# Minibinder substitutions against ribosomal protein uL18

The target was the bacterial large ribosomal subunit protein uL18.

Target sequence: MVTKEQRRQKIKARVRGKISGTQEKPRLTVFRSNKQIYAQLIDDIAGRTLASASSLKLEMTGSKKEIAAKVGDEIAKAATEAGISTVVFDRNGYLFHGRIKELADAARKGGLKF

Starting binder: SSLSPYEMAELMARIIDRLLERLAKVENIEAFDDDDTDRLIREVAREEGVSVEDVSYYLYRGIEFALFFVREMRKQ

In silico complex, binder last:
């Protein structure tokens, strides 16, 4: 009989299978909704957020792609302030297009390598 | 039976704001443990009309993201 804890451990292993961040090369993870876009730099070894940015406090002026680019700029600035330059990009199943691409392109222009 | 990666990404786009809103209301977010996560997964799966078995991996990713995000926001 598979215990609740055994099932939980299987799920956690799948979550970290292919993409895992470290302090030196954090995971840049992105989620979007119809209203917002969110980015975080995660050290999966330590279980810590090293930096974050989102559209939550941004003026809703401009296209959703322009807002995504601003969030990309913000996460790159936060990364630089934290001494982070190289990341592993985790788009969470989203296609590399639209708002996800705009965020990523802006983060690269801001100095992040991935 | 099983949702495609694309369908899972669209599920996340529908629910991530709700996950953030729910977790922002949790009084002691640092004590939000694996049992709390399992309960939230079941609640969201029921609300979306999908099988827990089919979506638990993706909901775990979304809830984990939301937990990291809320914890960071509370540190200011």
């Amino acid at each position: 009989m598979v215990t609740k804890e055994q099932r939980r451990q299987k799920i956690k292993a799948r979550v970290r299978g292919k993409i895992s961040g470290t302090q030196e090369k954090p995971r840049l993870t992105v989620f979007r909704s119809n209203k917002q876009i969110y980015a975080q730099l995660i050290d999966d070894i330590a279980g810590r957020t090293l930096a974050s940015a989102s559209s939550l406090k941004l003026e809703m002026t401009g296209s959703k792609k322009e807002i995504a680019a601003k969030v990309g700029d913000e996460i790159a600035k936060a990364a630089t302030e934290a001494g982070i330059s190289t990341v592993v990009f985790d788009r969470n199943g989203y296609l590399f297009h639209g708002r996800i691409k705009e965020l990523a392109d802006a983060a690269r222009k801001g100095g992040l390598k991935f | 039976s099983s949702l495609s990666p694309y369908e899972m990404a669209e599920l996340m786009a529908r629910i991530i704001d709700r996950l953030l809103e729910r977790l922002a209301k949790v009084e002691n977010i640092e004590a939000f443990d694996d049992d709390d996560t399992d309960r939230l997964i079941r609640e969201v799966a029921r609300e979306e009309g999908v099988s827990v078995e089919d979506v638990s991996y993706y909901l775990y990713r979304g809830i984990e993201f939301a937990l990291f995000f809320v914890r960071e926001m509370r540190k200011q």

All structures and binding outcomes here came from computational prediction, not from experiments.

## 1. p.Asp17Trp/p.Tyr57Asn/p.Phe69Gln

Binder Asp17 hydrogen-bonded to target Ser33 and Tyr38, while binder Tyr57 lay against target Arg14 and Val15. Binder Phe69 covered target Tyr38, Gln40, Ser54 and Leu56. Predicted binding was far weaker, with no reliable pose. Losing a polar anchor and two rings together left the cause unresolved, and the starting binder remained the working design.

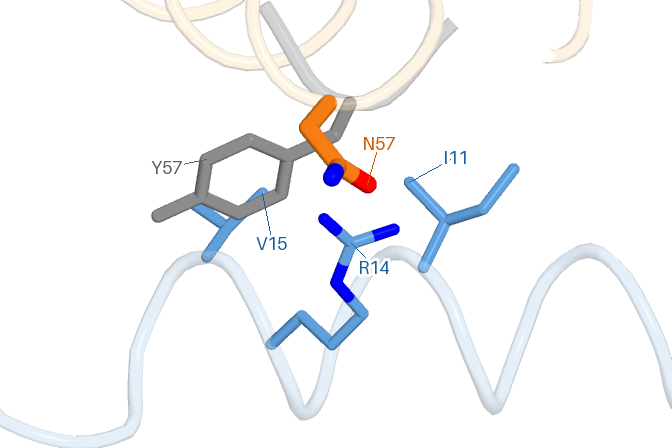
Binder p.Tyr57Asn, overlaid on the earlier pose, near target Ile11, Arg14 and Val15 (old side chain gray, new orange, target blue). In every panel, a dashed line is a polar contact in that particular model; the text follows the consensus of the predictions, so the two can differ.

## 2. p.Arg61Met

Arg61, on binder helix 3, touched target Val15, formed a salt bridge with Asp90 and hydrogen-bonded to Asn92. The modelled interaction got much weaker, and the variant was dropped. It could not be placed with confidence, probably because methionine is long but cannot supply those polar bonds.

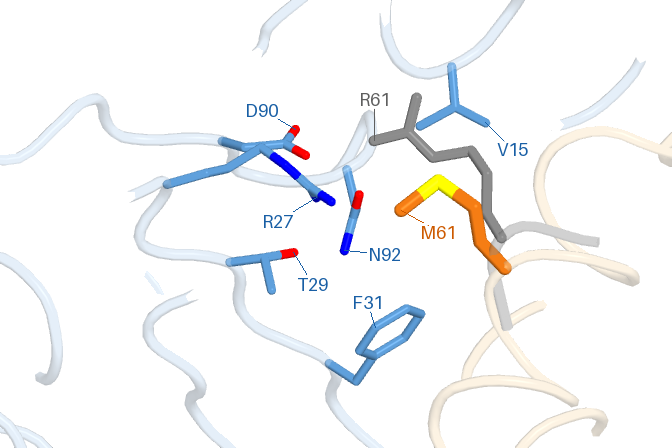
Binder p.Arg61Met near target Val15, Asp90 and Asn92.

## 3. p.Arg61Asn

The same binder arginine, partner of target Asp90 and Asn92, became a short amide. Predicted binding again fell sharply, leaving no trustworthy pose, and Arg61 stayed. With neither methionine nor asparagine sufficing, the site seemed to need reach and positive charge together.

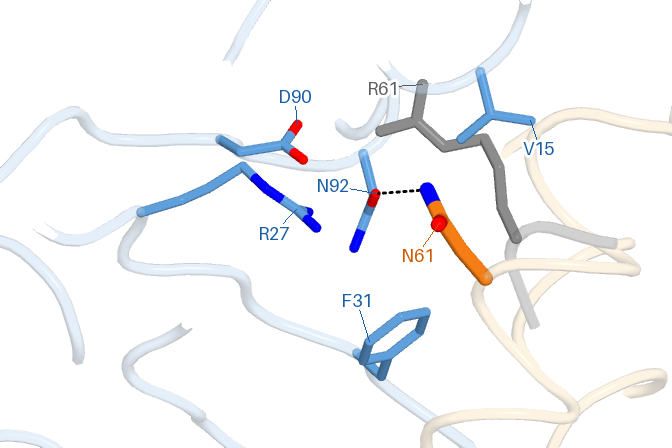
Binder p.Arg61Asn near target Val15, Asp90 and Asn92.

## 4. p.Phe69Ser

Binder Phe69 spread across the target's strands at Tyr38, Gln40 and Ser54. With serine there, the modelled interaction was far weaker, so the ring was retained. No dependable pose emerged; serine was presumably too small and polar to cover this surface.

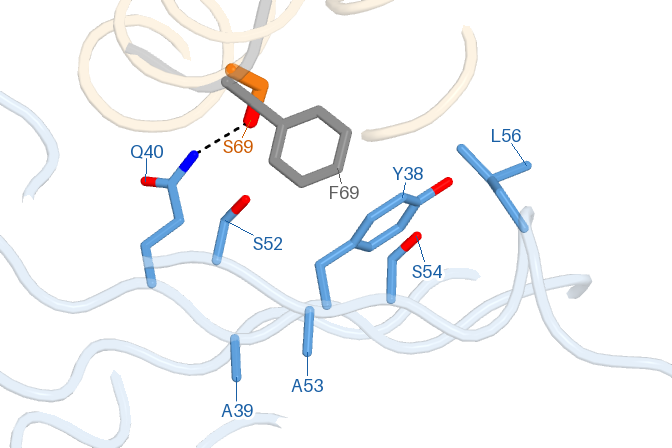
Binder p.Phe69Ser near target Tyr38, Gln40, Ser54 and Leu56.

## 5. p.Ser56Asp

Ser56, on binder helix 3, only grazed target Ile11. Predicted binding was stronger, and this variant became the working design. Asp56 rested against Ile11 and formed a salt bridge with target Arg7. A carboxylate likely suited this target helix, which is rich in arginine and lysine.

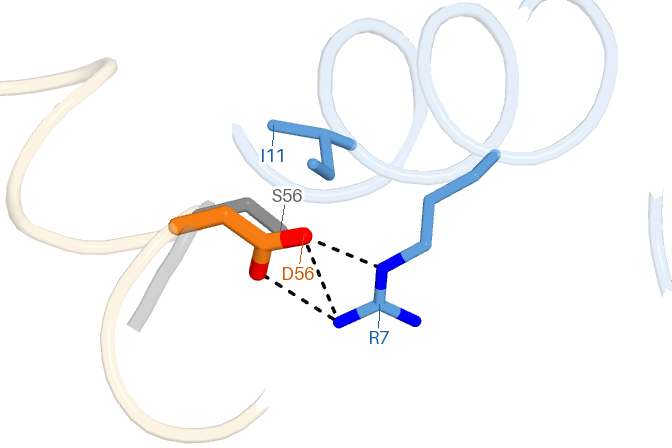
Binder p.Ser56Asp near target Arg7 and Ile11.

## 6. p.Asp34Asn/p.Asp56Asn/p.Phe65Leu

Binder Asp34 and Asp56 paired with target Lys12 and Arg7, respectively. Binder Phe65 lay across target Thr29, Val30, Phe31, Tyr38 and Gln40. The modelled interaction got weaker, and the variant was set aside.

Both salt bridges disappeared, although binder Asn34 hydrogen-bonded to target Arg8. Leu65 reached only target Phe31 and Tyr38. Lost charge, reduced packing or both could have been responsible.

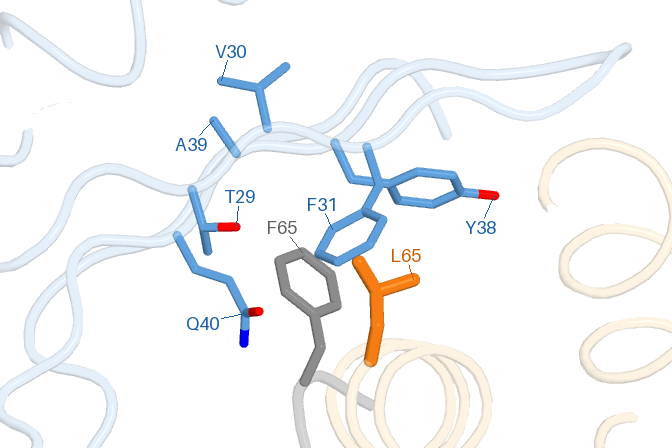
Binder p.Phe65Leu near target Thr29, Phe31, Tyr38 and Gln40.

## 7. p.Arg46Lys/p.Glu53Gln/p.Tyr60Trp

Binder Arg46 had no lasting target contact, and binder Glu53 made a backbone hydrogen bond with target Arg7. Binder Tyr60 touched target Ile11, Lys12 and Val15. These substitutions strengthened predicted binding, and all entered the working design.

Trp60 contacted target Arg8, Ile11 and Lys12, whereas Lys46 and Gln53 had no steady partners. Binder Pro5 also gained contact with target Leu95, and binder Met8 with Gly93 and Tyr94. The extra packing may have helped, but no substitution was isolated.

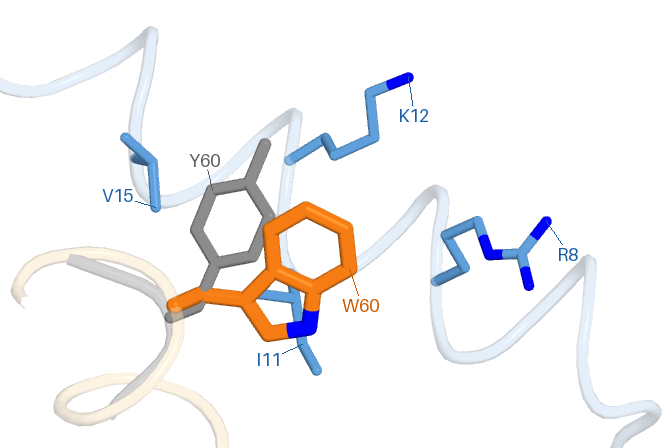
Binder p.Tyr60Trp near target Arg8, Ile11, Lys12 and Val15.

## 8. p.Pro5Asp/p.Ala9Glu/p.Trp60Tyr

On binder helix 1, Pro5 touched target Leu95 and Ala9 touched Tyr94. Binder Trp60 sat against target Arg8, Ile11 and Lys12. Predicted binding was weaker, so the working design stood.

Glu9 gained a salt bridge with target Arg32, and Tyr60 recovered its earlier contacts. However, Asp5 hardly reached Leu95, and binder Met8 left target Gly93 and Tyr94. Looser packing along that loop may have outweighed the new charge pair.

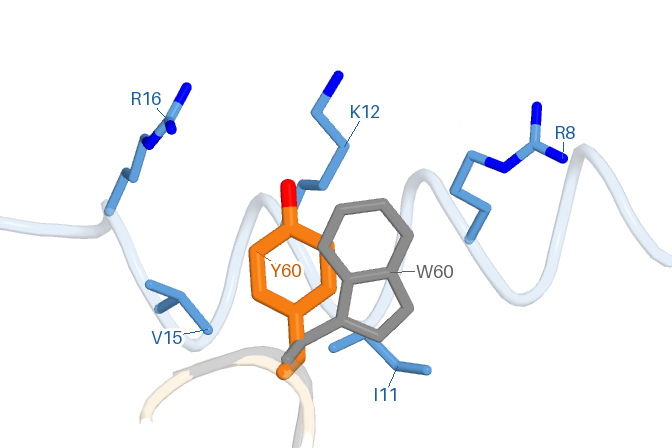
Binder p.Trp60Tyr near target Arg8, Ile11, Lys12 and Val15.

## 9. p.Leu20Val/p.Tyr57Phe/p.Trp60Tyr

Binder Leu20 leaned on target Tyr38, while binder Tyr57 and Trp60 lined the target helix from Arg8 to Val15. The modelled interaction weakened greatly, and nothing was carried forward.

Val20 scarcely reached Tyr38, Phe57 still touched target Arg14 and Val15, and Tyr60 held only Ile11. Shortening residue 20 was a plausible cause, though the accompanying substitutions could not be excluded.

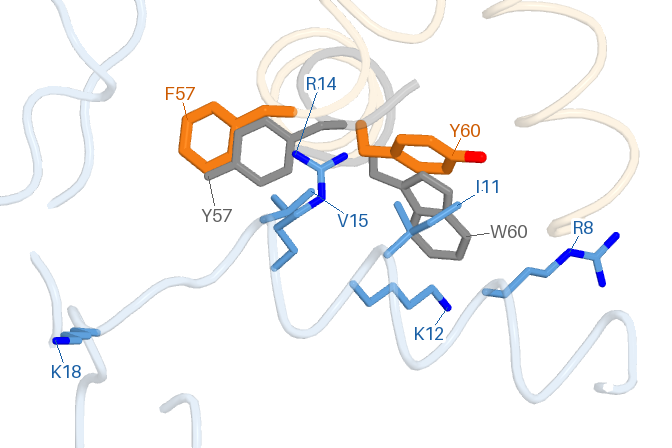
Binder p.Trp60Tyr/p.Tyr57Phe near target Arg8, Ile11, Lys12, Arg14 and Val15.

## 10. p.Phe69His

Binder Phe69 now covered target Tyr38, Gln40, Ser52 and Ser54. Histidine made predicted binding much weaker and was not adopted. It touched only Tyr38, and the backbone hydrogen bond with Gln40 was gone. Together with the serine result, this suggested that the site needed a large nonpolar ring.

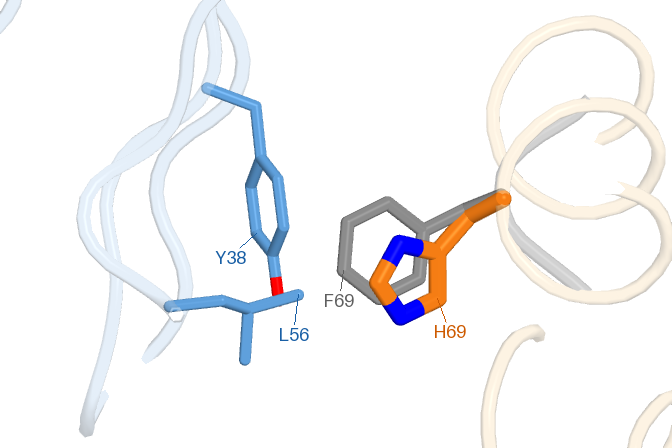
Binder p.Phe69His near target Tyr38 and Leu56, with the old binder overlaid on the new pose.

## 11. p.Ile16Leu/p.Ala24Tyr/p.Trp60Tyr

Binder Ile16 touched target Phe31 and Ser33, binder Ala24 had no steady partner, and binder Trp60 met target Arg8, Ile11 and Lys12. The modelled interaction got stronger, making this the working design.

Leu16 extended its packing to target Arg32 and Tyr38, Tyr24 made no lasting contact, and Tyr60 traded Arg8 for Val15. Leucine's different branching may have fitted better, although it was not tested alone. Since tyrosine at 60 had appeared in both stronger and weaker predicted binders, tryptophan seemed dispensable.

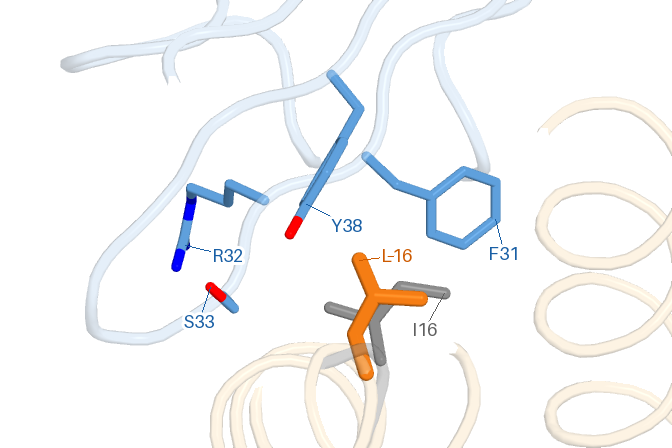
Binder p.Ile16Leu near target Phe31, Arg32, Ser33 and Tyr38.

## 12. p.Asp34Phe/p.Asp38Gln/p.Phe65His

On binder helix 2, Asp34 paired with target Lys12 and Asp38 with Arg8. Binder Phe65 covered the target strands around Phe31 and Tyr38. Predicted binding was far weaker, and the variant was discarded. With no reliable pose, the effect of removing the acids could not be separated from that of a more polar ring.

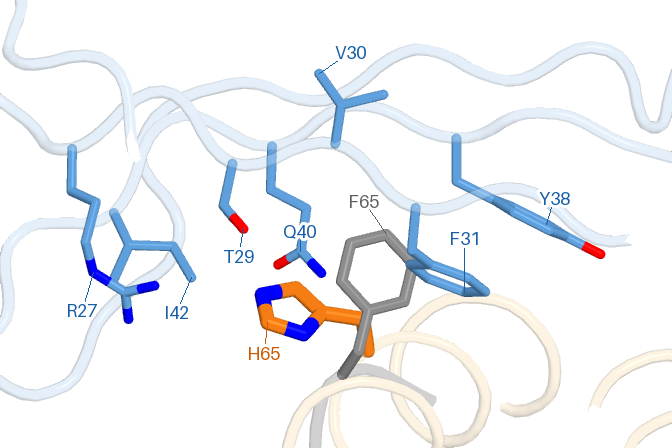
Binder p.Phe65His near target Thr29, Phe31, Tyr38 and Gln40.

## 13. p.Tyr57Ile

Binder Tyr57 rested on target Arg14 and Val15. Isoleucine weakened the modelled interaction, so tyrosine stayed. Ile57 kept both partners, but binder Asp56 switched from target Arg7 to Arg14, and binder Asp17 lost its hydrogen bond to target Tyr38. The flat ring may have seated the binder better, though the local contacts did not explain the difference.

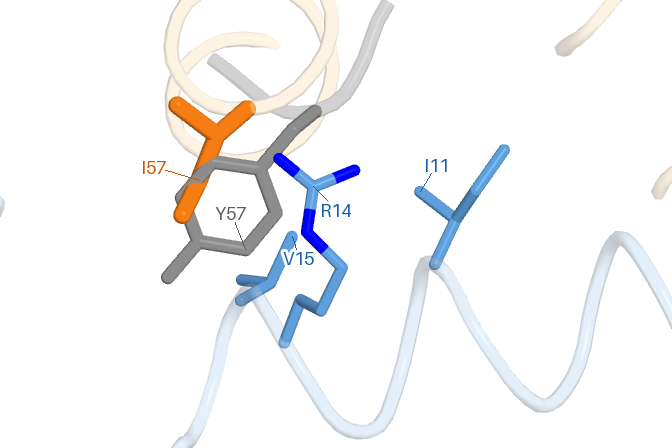
Binder p.Tyr57Ile near target Ile11, Arg14 and Val15.

## 14. p.Leu16Lys

Binder Leu16 nestled among target Phe31, Arg32, Ser33 and Tyr38. A large drop in predicted binding followed, and leucine was kept. The variant had no credible pose. Lysine probably brought an unpaired positive charge onto an aromatic patch beside Arg32, where both isoleucine and leucine had been accommodated.

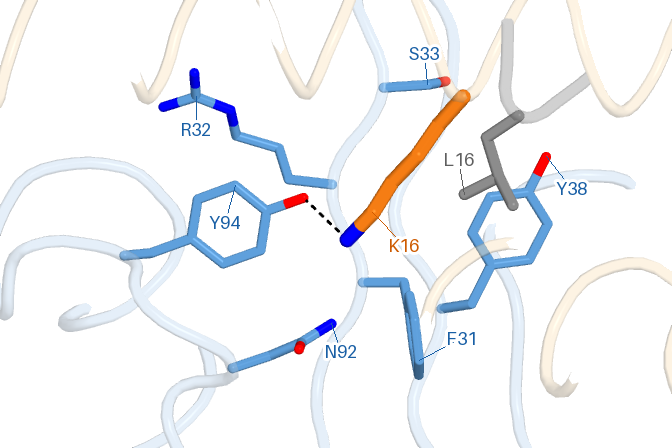
Binder p.Leu16Lys near target Phe31, Arg32, Ser33 and Tyr38.

## 15. p.Ala13Asp/p.Asp38Gln/p.Phe65Tyr

Binder Ala13 touched target Ser33 and shared a backbone hydrogen bond with target Asn34. Binder Asp38 paired with target Arg8, and binder Phe65 lay on the strands. The modelled interaction became much weaker, leaving the working design unchanged.

The pose was too uncertain to interpret. Crowding at 13, a lost salt bridge and a buried hydroxyl at 65 were all possible causes.

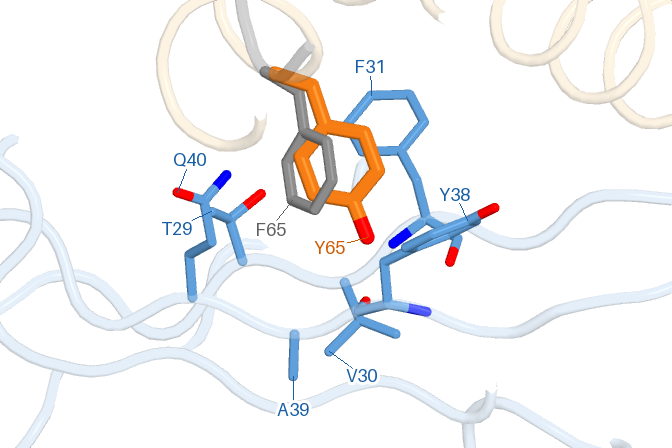
Binder p.Phe65Tyr, overlaid on the earlier pose, near target Thr29, Phe31, Tyr38 and Gln40.

## 16. p.Tyr6Trp/p.Ala13Thr/p.Leu20Trp

On binder helix 1, Tyr6 had no steady partner, Ala13 met target Ser33 and Asn34, and Leu20 touched target Tyr38. Predicted binding was much weaker, and the variant was dropped.

Trp6 stayed unengaged, Thr13 added a hydrogen bond to target Arg32, and Trp20 still touched Tyr38. Binder Asp17, however, lost Tyr38 and bonded to the backbone of target Lys35. Added bulk may have displaced the helix, but the contacts hardly accounted for so large a loss.

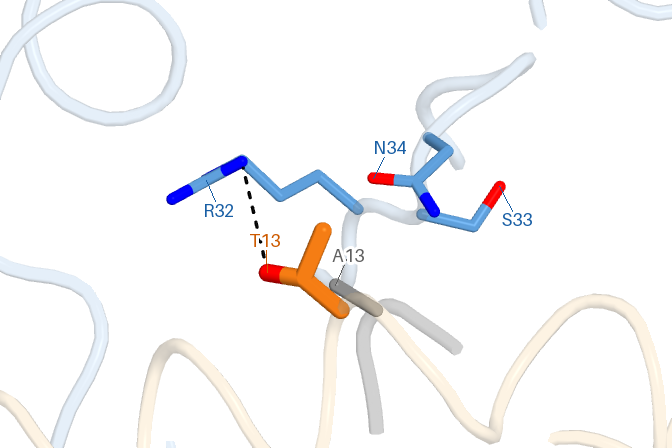
Binder p.Ala13Thr near target Arg32, Ser33 and Asn34.

## 17. p.Asp17Glu/p.Asp35Glu/p.Glu64Phe

Binder Asp17 hydrogen-bonded to target Ser33 and Tyr38. Binder Asp35 formed a salt bridge with target Arg8, as binder Glu64 did with Arg16 and Arg27. The modelled interaction got far weaker, and none of the substitutions was kept.

Glu17 retained only Ser33, Glu35 had no lasting partner, and Phe64 merely touched target Val15. The lost salt bridges likely mattered, and the longer acids apparently could not reproduce aspartate's geometry.

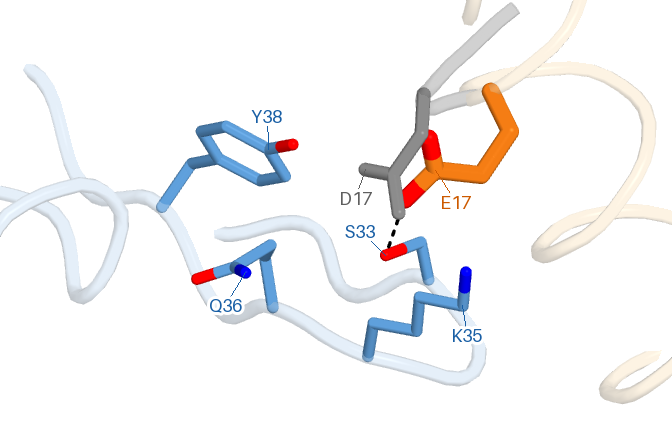
Binder p.Asp17Glu near target Ser33, Lys35, Gln36 and Tyr38.

## The final design and what uL18 favored

Variant 11 was the best overall, with a confidently modelled interface and far stronger predicted binding than the start. It carried p.Ile16Leu/p.Ala24Tyr/p.Arg46Lys/p.Glu53Gln/p.Ser56Asp, with position 60 back to tyrosine.

Final binder: SSLSPYEMAELMARILDRLLERLYKVENIEAFDDDDTDRLIREVAKEEGVSVQDVDYYLYRGIEFALFFVREMRKQ

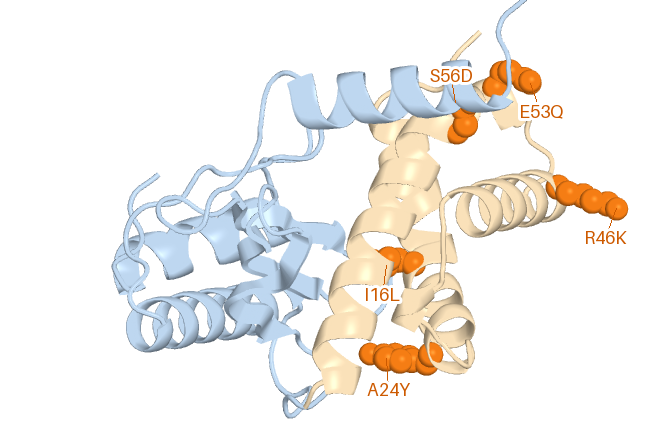
The final complex, with the target pale blue, the binder pale orange and side chains differing from the start as orange spheres.

The predictions favored acidic binder residues facing the target's basic helix: Asp34, Asp35, Asp38, Glu64 and Asp56, the only one whose benefit was isolated. Binder Tyr57 and an aromatic residue at 60 covered that helix around target Ile11 and Val15. Binder Arg61 supplied a long, positive side chain for target Asp90 and Asn92.

Across the target's strands, the models favored nonpolar packing from binder Leu16, Leu20, Phe65 and Phe69. Beside these, a small Ala13 and a short, hydrogen-bonding Asp17 fitted the loop at target Ser33.

The clearest things to avoid, each predicted to weaken binding on its own, were methionine or asparagine at binder position 61, serine or histidine at 69, lysine at 16 and isoleucine at 57. Removing the acids, replacing Phe65 or resizing residues 13 and 20 also looked unfavorable, but only combined substitutions supported that.